Target, 2,3,4,5-tetrahydropyridine-2,6-dicarboxylate N-acetyltransferase: MGKNYVDIEDGRGGTLRYRKHANGRGLIAHGAKVHPQAVVEAGAYVEPGAKVGAGAHVARGAWIEPEAIVGVNARIEAHAHIGQGAVIGDGATIGVRTEIGTGAHIARGAKIGDDETVAAGMNLDTDRKGLWLAA

Starting antibody Fv, with each chain numbered sequentially: VH: QVQLQESGAGLVKPSETLSLTCGVAGGSINNYAWSWIRQPPGKGLEWIGEILMTGSTMYNPSLKSRVTISVDTSKSQFSLKLSSVTAADTAVYYCAREGRIGDPYYGFDYWGQGTLVTVSS VL: DIQMTQSPSILSASVGDRVTITCRASQSIDDYLAWYQQKPGKAPTLVIYIASKLQSGVPSRFSGTESGTEFTLTISSLQPDDFATYYCQQYEMDSWTFGQGTKLEIK

The predicted pose of the binder on its target:
Amino acid sequence: MGKNYVDIEDGRGGTLRYRKHANGRGLIAHGAKVHPQAVVEAGAYVEPGAKVGAGAHVARGAWIEPEAIVGVNARIEAHAHIGQGAVIGDGATIGVRTEIGTGAHIARGAKIGDDETVAAGMNLDTDRKGLWLAA
Amino acid sequence: QVQLQESGAGLVKPSETLSLTCGVAGGSINNYAWSWIRQPPGKGLEWIGEILMTGSTMYNPSLKSRVTISVDTSKSQFSLKLSSVTAADTAVYYCAREGRIGDPYYGFDYWGQGTLVTVSS
Amino acid sequence: DIQMTQSPSILSASVGDRVTITCRASQSIDDYLAWYQQKPGKAPTLVIYIASKLQSGVPSRFSGTESGTEFTLTISSLQPDDFATYYCQQYEMDSWTFGQGTKLEIK
């Protein structure tokens, strides 16, 4: 029988089991919850305990760290990094190569531009656009 | 509080198309997935399919060739069409809201009251 | 397709009894399992989600547990309002499926 999972070494002498997501072929860790109508592209990772809502799009090379939440219809652009336990609100957009710090909360509909860094624990509300400068 | 209500013809002739509408009140149709589920009299539940507000659909493979689900967000409605019906399609039809994956509610957290559709000549 | 098999099909019990209903998945579904209660002529209502979490408004006498592919709904002290048909449902993959149901009847 063919496998529908991939084992990847975790750097601690163990392995993490991933399955390929039907919609985009990205890797979904055991214990992650990804809606079937979410897109997770090849080269993207969704780590244990992370959740990806219906209609969300996780682009190639993006990394959704453990326990992070990607809201319904949110868009995570290529090579973006969503920190452990961070929450991306429904319909928010996270730009290419942007890093969202551990536990940060991005409000629904917020647009975070490319190559940004959002500090751990920071809360960004819907009044801030892609032109928002570092605080 | 979200409320769902099915409506449509309760009697459909064989080979014709079953057509139902679900109205959603007391909440937004946006940012949720919406499903149709049916239950033949005295039998269990069968999931038919779901739709997102974007129009994206996912269907039960056993019914996919005959099913169309659509959404009208301006009316807070979504609908079911099931073509080429037979007596086997006689059932109570429910609409339901899917709980969100980023939320403690999984499965179908709100259901309509159901409407019986009988397929008979 | 993932098949969900419930047992028993019919369970007779008295008020105050502790009752257990089992649902077995044909393959791993992690904790993507819900339980529904349905009374005659009514729509199902959600009781348990994520195998073990109580839906808002559900009495604490209801509980859910899992072991591998076996899932259990327990009612610790049966009340008159609890006589109904119970369904499990998996939502791990597309083509979501329900168990065939367990009718809980008054003895």

Every structure and binding outcome here is predicted by computation, and none is measured.

## Design 1: heavy P104V

It seems that heavy P104V, placed in CDR-H3 of the starting design, is unfavorable to predicted binding. Neither version settles into a reliable pose, so contacts cannot explain the difference. The starting design remains the incumbent.

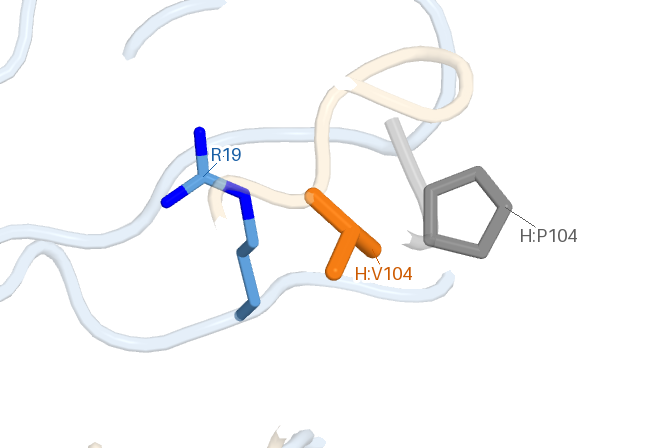
Heavy P104V, with the old binder overlaid on the new pose, showing the old side chain in gray, the new in orange and target Arg19 in blue. In every panel, a dashed line is a polar contact in that particular model; only those that persist from model to model count as bonds in the text.

## Design 2: heavy D103A

Heavy D103A is likely a large improvement. The model now places the antibody on the target, with this CDR-H3 alanine resting against target Lys51. Aspartate might seem the natural partner for lysine, but the spot may be too tight for it, or too costly a place to strip water from a carboxylate. This design becomes the incumbent.

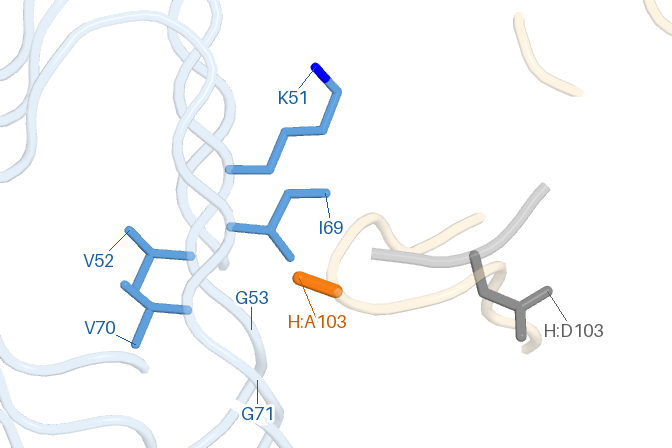
Heavy D103A near target Lys51, Val52 and Ile69, with the old binder overlaid on the new pose.

## Design 3: heavy M58R and R100Y

The computed verdict on heavy M58R with heavy R100Y is sharply reduced binding. In the incumbent, heavy Met58 in CDR-H2 lies against target Pro36 and Gln37, while heavy Arg100 in CDR-H3 contacts target Val72 and forms a salt bridge with target Asp90. The variant has no dependable pose. One mutation puts charge into a packing site and the other removes a paired charge, so either could be responsible.

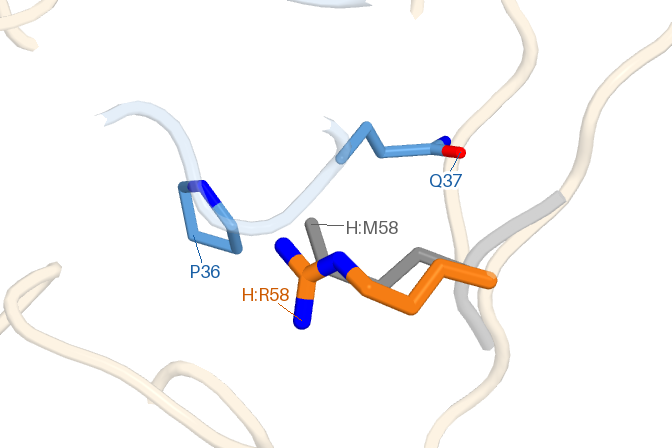
Heavy M58R beside target Pro36 and Gln37.

## Design 4: heavy E98H

Where heavy E98H is made, predicted affinity falls steeply. Heavy Glu98 in CDR-H3 sits against target His35 and hydrogen-bonds to it, whereas the variant cannot be placed with confidence. A shorter, stiffer histidine probably cannot reproduce that hydrogen bond's geometry.

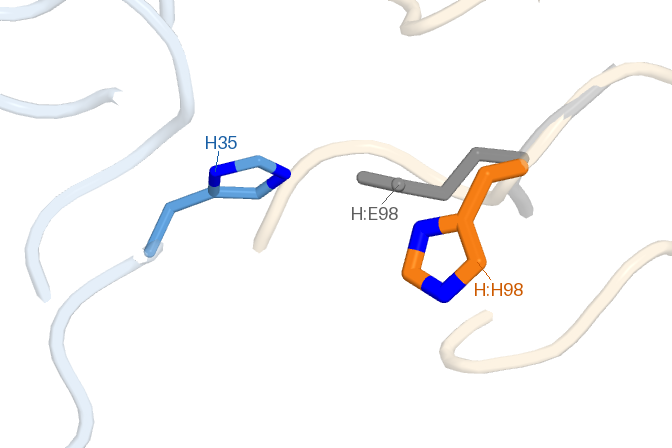
Heavy E98H beside target His35, overlaid on the incumbent's pose.

## Design 5: heavy N30D

It seems that heavy N30D, placed in the incumbent, is inconsequential for predicted binding. Asparagine and aspartate at this CDR-H1 position both only graze target Asn73, which suggests that the added charge has little to act on. The incumbent keeps its asparagine.

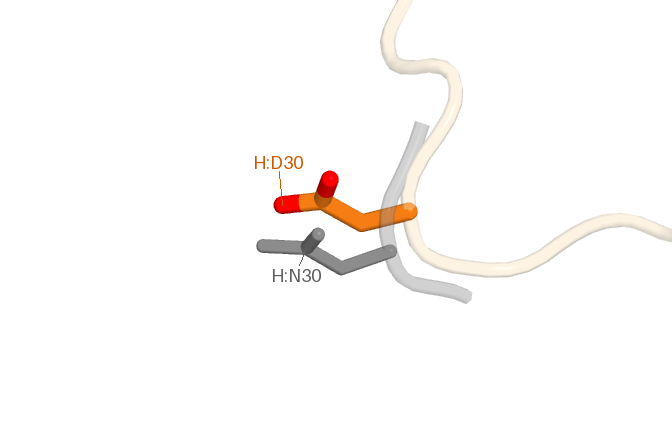
Heavy N30D, with no target residue near enough to draw.

## Design 6: heavy P104Y

Heavy P104Y is likely a major setback. The CDR-H3 proline leans on target Lys51, and with tyrosine no convincing complex emerges. The swap adds bulk and frees a constrained backbone, either of which might disturb the loop.

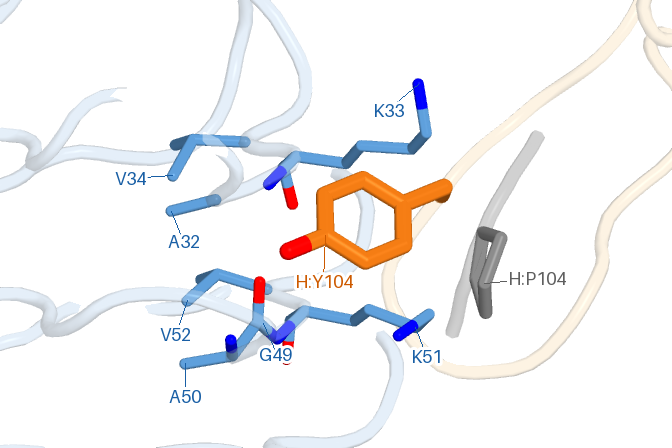
Heavy P104Y near target Lys33 and Lys51, overlaid on the incumbent's pose.

## Design 7: heavy L52M

The modelled verdict on heavy L52M is greatly reduced binding. Heavy Leu52 in CDR-H2 nestles against target Gln37 and Ala54, while methionine leaves the pose uncertain. Both side chains are hydrophobic, so leucine's compact, branched shape appears to matter.

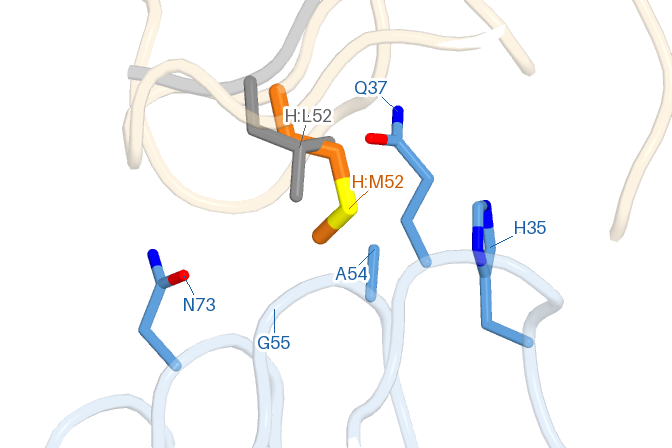
Heavy L52M near target Gln37 and Ala54, overlaid on the incumbent's pose.

## Design 8: heavy R100Y and light D30P

Where heavy R100Y and light D30P are made together, expected affinity drops sharply. The mutations remove the binder's side of the salt bridges from heavy Arg100 to target Asp90 and from light Asp30, in CDR-L1, to target Lys33. No reliable pose remains. Proline may also reshape its loop, but the effects cannot be separated here.

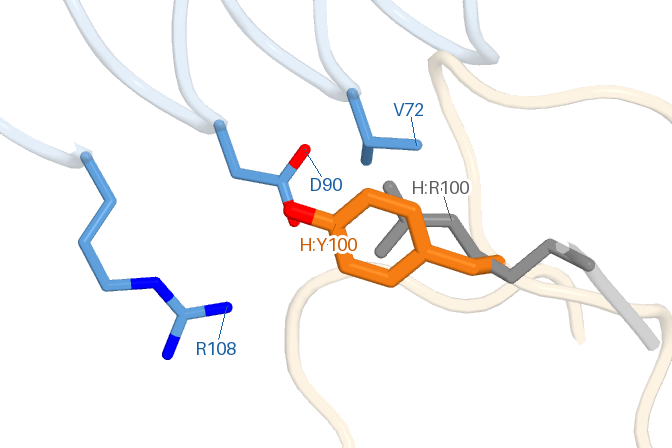
Heavy R100Y near target Val72, Asp90 and Arg108, overlaid on the incumbent's pose.

## Design 9: heavy E98Q and P104D

It seems that heavy E98Q and P104D, placed together in the incumbent, are favorable to predicted binding. Heavy Gln98 has glutamate's reach and keeps the hydrogen bond to target His35, though the packing there is lost. Heavy Asp104 retains proline's contact with target Lys51 and adds salt bridges to target Lys33 and Lys51, while light Asp30 loses its bridge to target Lys33.

An acid between the lysines is a plausible source of the gain, but neither mutation is tested alone. Both carry forward in the new incumbent.

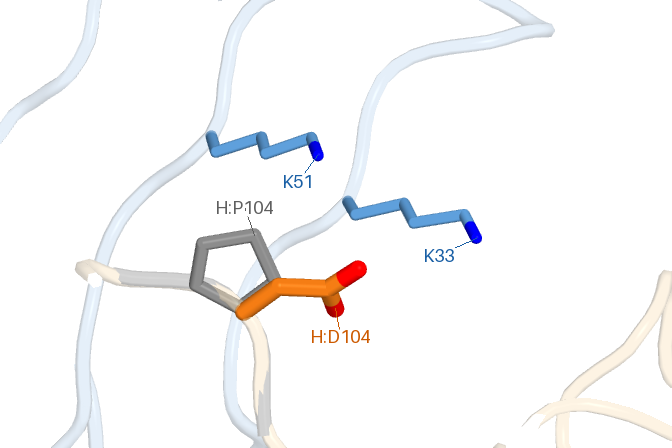
Heavy P104D with target Lys33 and Lys51.

## Design 10: heavy R100Y and D104F

Heavy R100Y with heavy D104F is likely a severe setback. Aromatic rings replace the CDR-H3 charges that pair with target Asp90 and with target Lys33 and Lys51, and the model no longer finds a trustworthy pose. Lost charge pairing is a reasonable explanation, though each mutation's share is unknown.

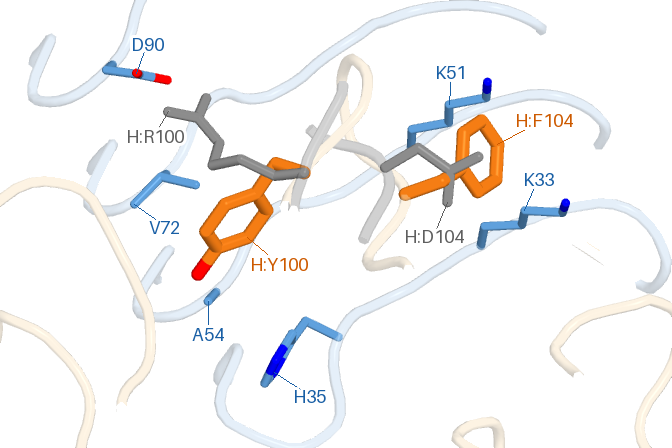
Heavy D104F and R100Y near target Lys33, Lys51, Val72 and Asp90, overlaid on the incumbent's pose.

## Design 11: heavy D104Y and light Y32Q

The predicted verdict on heavy D104Y with light Y32Q is much weaker binding. Heavy Tyr104 lies against target Lys33 and Lys51 but cannot form aspartate's salt bridges. In CDR-L1, light Gln32 only brushes target Lys33, where tyrosine packs against it. Light Asp30 regains its bridge to that lysine, apparently without making up the loss. Either mutation, or both, may account for the decline.

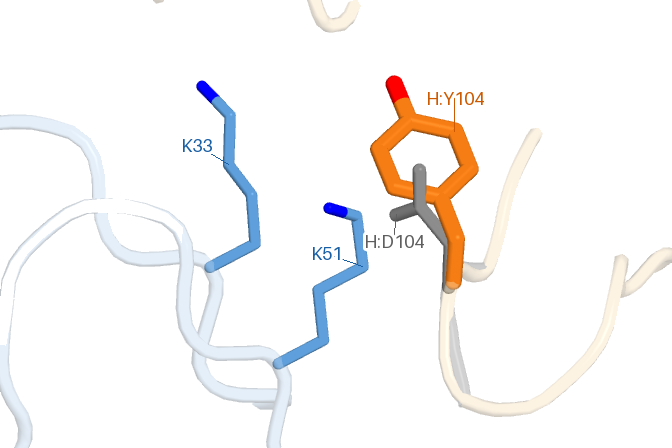
Heavy D104Y with target Lys33 and Lys51.

## Design 12: heavy M53S

Where heavy M53S is made, predicted affinity climbs. Methionine and serine at this CDR-H2 position both make only marginal contact with target Asn73, so local contacts do not explain the gain. Elsewhere, light Met93 comes to rest on target Lys3, perhaps through a small shift in how the antibody sits. This design becomes the incumbent.

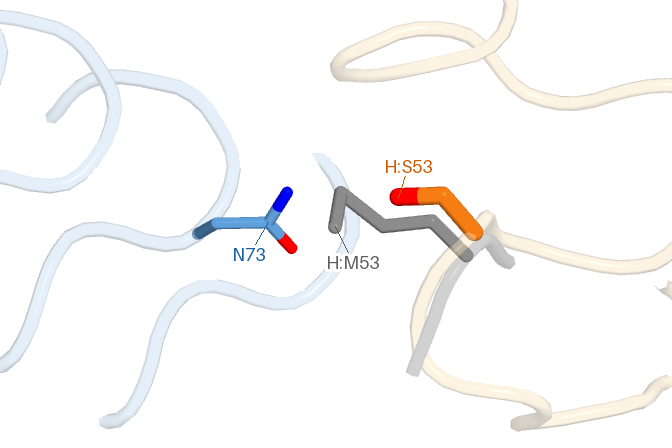
Heavy M53S beside target Asn73.

## Design 13: heavy R100Y

It seems that heavy R100Y, placed alone in the incumbent, is highly unfavorable to predicted binding. Without the arginine that runs past target Val72 to pair with target Asp90, the pose becomes unreliable. Tyrosine offers packing surface but no positive charge, which points to the salt bridge as important. This mutation could suffice to explain designs 3, 8 and 10, although that does not show their other mutations to be harmless.

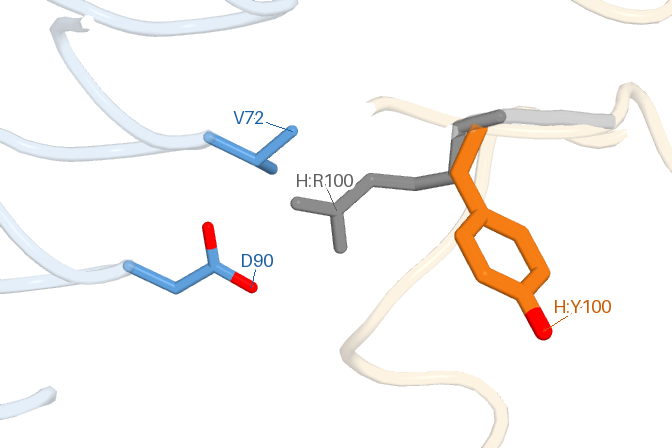
Heavy R100Y near target Val72 and Asp90, overlaid on the incumbent's pose.

## Design 14: light W96I

Light W96I is likely a setback. The CDR-L3 tryptophan sits against target Pro36, whereas isoleucine makes no consistent contact with the target. Light Met93 also parts from target Lys3. Broad aromatic faces pack well against proline rings, and isoleucine is probably too small to reach.

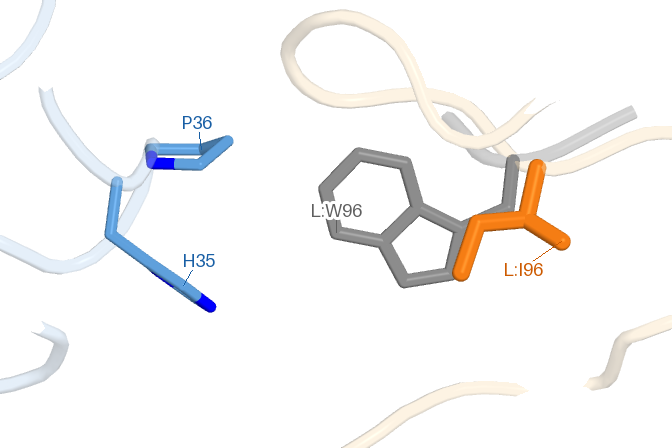
Light W96I with target His35 and Pro36.

## Design 15: heavy N31Q and Y105Q

The computed verdict on heavy N31Q with heavy Y105Q is strongly reduced binding. Heavy Asn31 in CDR-H1 contacts target Val72 and hydrogen-bonds to target Asn73, and heavy Tyr105 in CDR-H3 covers target His35 and Pro36. The variant has no well-defined pose. The longer amide may misplace the hydrogen bond and the missing ring may leave a gap, but this design cannot distinguish the two.

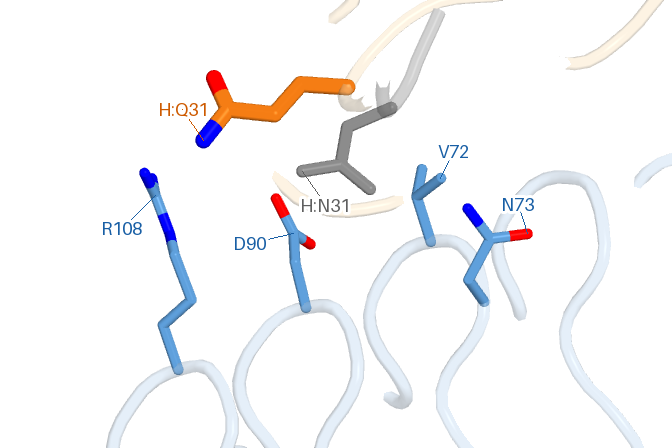
Heavy N31Q near target Val72, Asn73, Asp90 and Arg108.

## Design 16: heavy M58F

Where heavy M58F is made, modelled affinity falls a long way. Phenylalanine touches target Pro36 and Gln37 as methionine does, yet heavy Asn31 loses its packing against target Val72, and light Met93 separates from target Lys3. The rigid ring may keep its local contacts by nudging the rest of the antibody out of place. The incumbent stands.

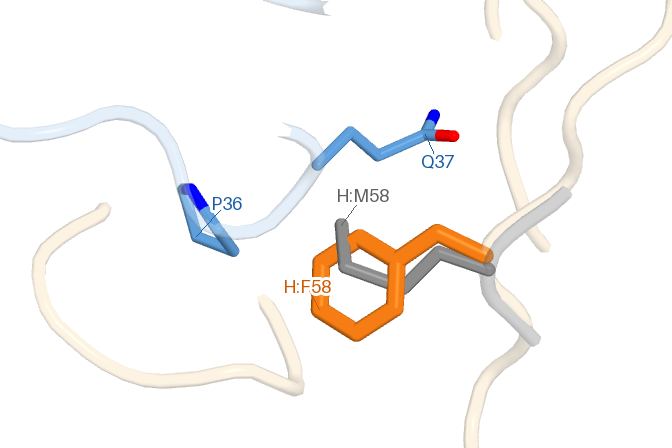
Heavy M58F beside target Pro36 and Gln37.

## Final design

Design 12 ranks best overall, carrying heavy M53S, E98Q, D103A and P104D. It is predicted to bind far better than the start, with moderate confidence in the modelled interface.

Final sequence: VH: QVQLQESGAGLVKPSETLSLTCGVAGGSINNYAWSWIRQPPGKGLEWIGEILSTGSTMYNPSLKSRVTISVDTSKSQFSLKLSSVTAADTAVYYCARQGRIGADYYGFDYWGQGTLVTVSS VL: DIQMTQSPSILSASVGDRVTITCRASQSIDDYLAWYQQKPGKAPTLVIYIASKLQSGVPSRFSGTESGTEFTLTISSLQPDDFATYYCQQYEMDSWTFGQGTKLEIK

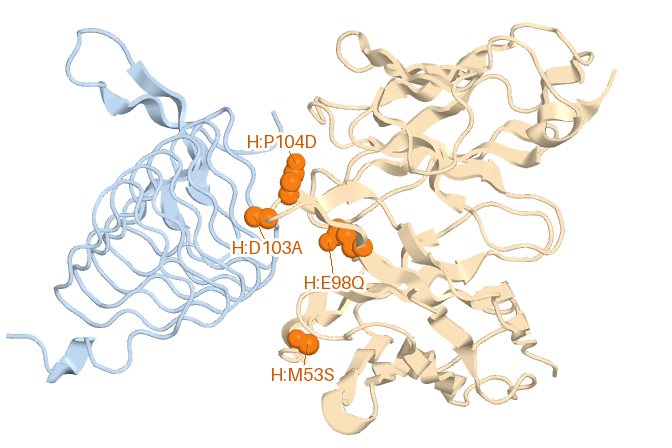
The final complex, with the target in pale blue, the binder in pale orange and the side chains that differ from the start as orange spheres.

## What the predictions favor

The site is made of target loops, and the predictions favor matching their charges in specific places. Heavy Arg100 pairs with target Asp90, and heavy Asp104 bridges target Lys33 and Lys51, with light Asp31 and Tyr32 also engaging target Lys33. At heavy position 103, however, a small, neutral alanine does far better than an acid, despite the nearby lysine.

Along target His35, Pro36 and Gln37, the models favor well-placed hydrogen bonds and closely fitted packing. Heavy Gln98 bonds to the histidine, while heavy Glu50, Ser56 and the backbone of heavy Thr57 bond to the glutamine. Heavy Tyr105 and light Trp96 set aromatic rings against the proline, and heavy Leu52 and Met58 supply nonpolar surface alongside. Near target Asn73, heavy Asn31 provides a hydrogen bond, serine is preferred to methionine at heavy position 53, and heavy position 30 accepts asparagine or aspartate.

The predictions argue against replacing the paired CDR-H3 charges with aromatic rings, putting histidine at heavy position 98, or shrinking light Trp96. They also warn against assuming that hydrophobic side chains are interchangeable, since heavy L52M and M58F each carry a large predicted cost.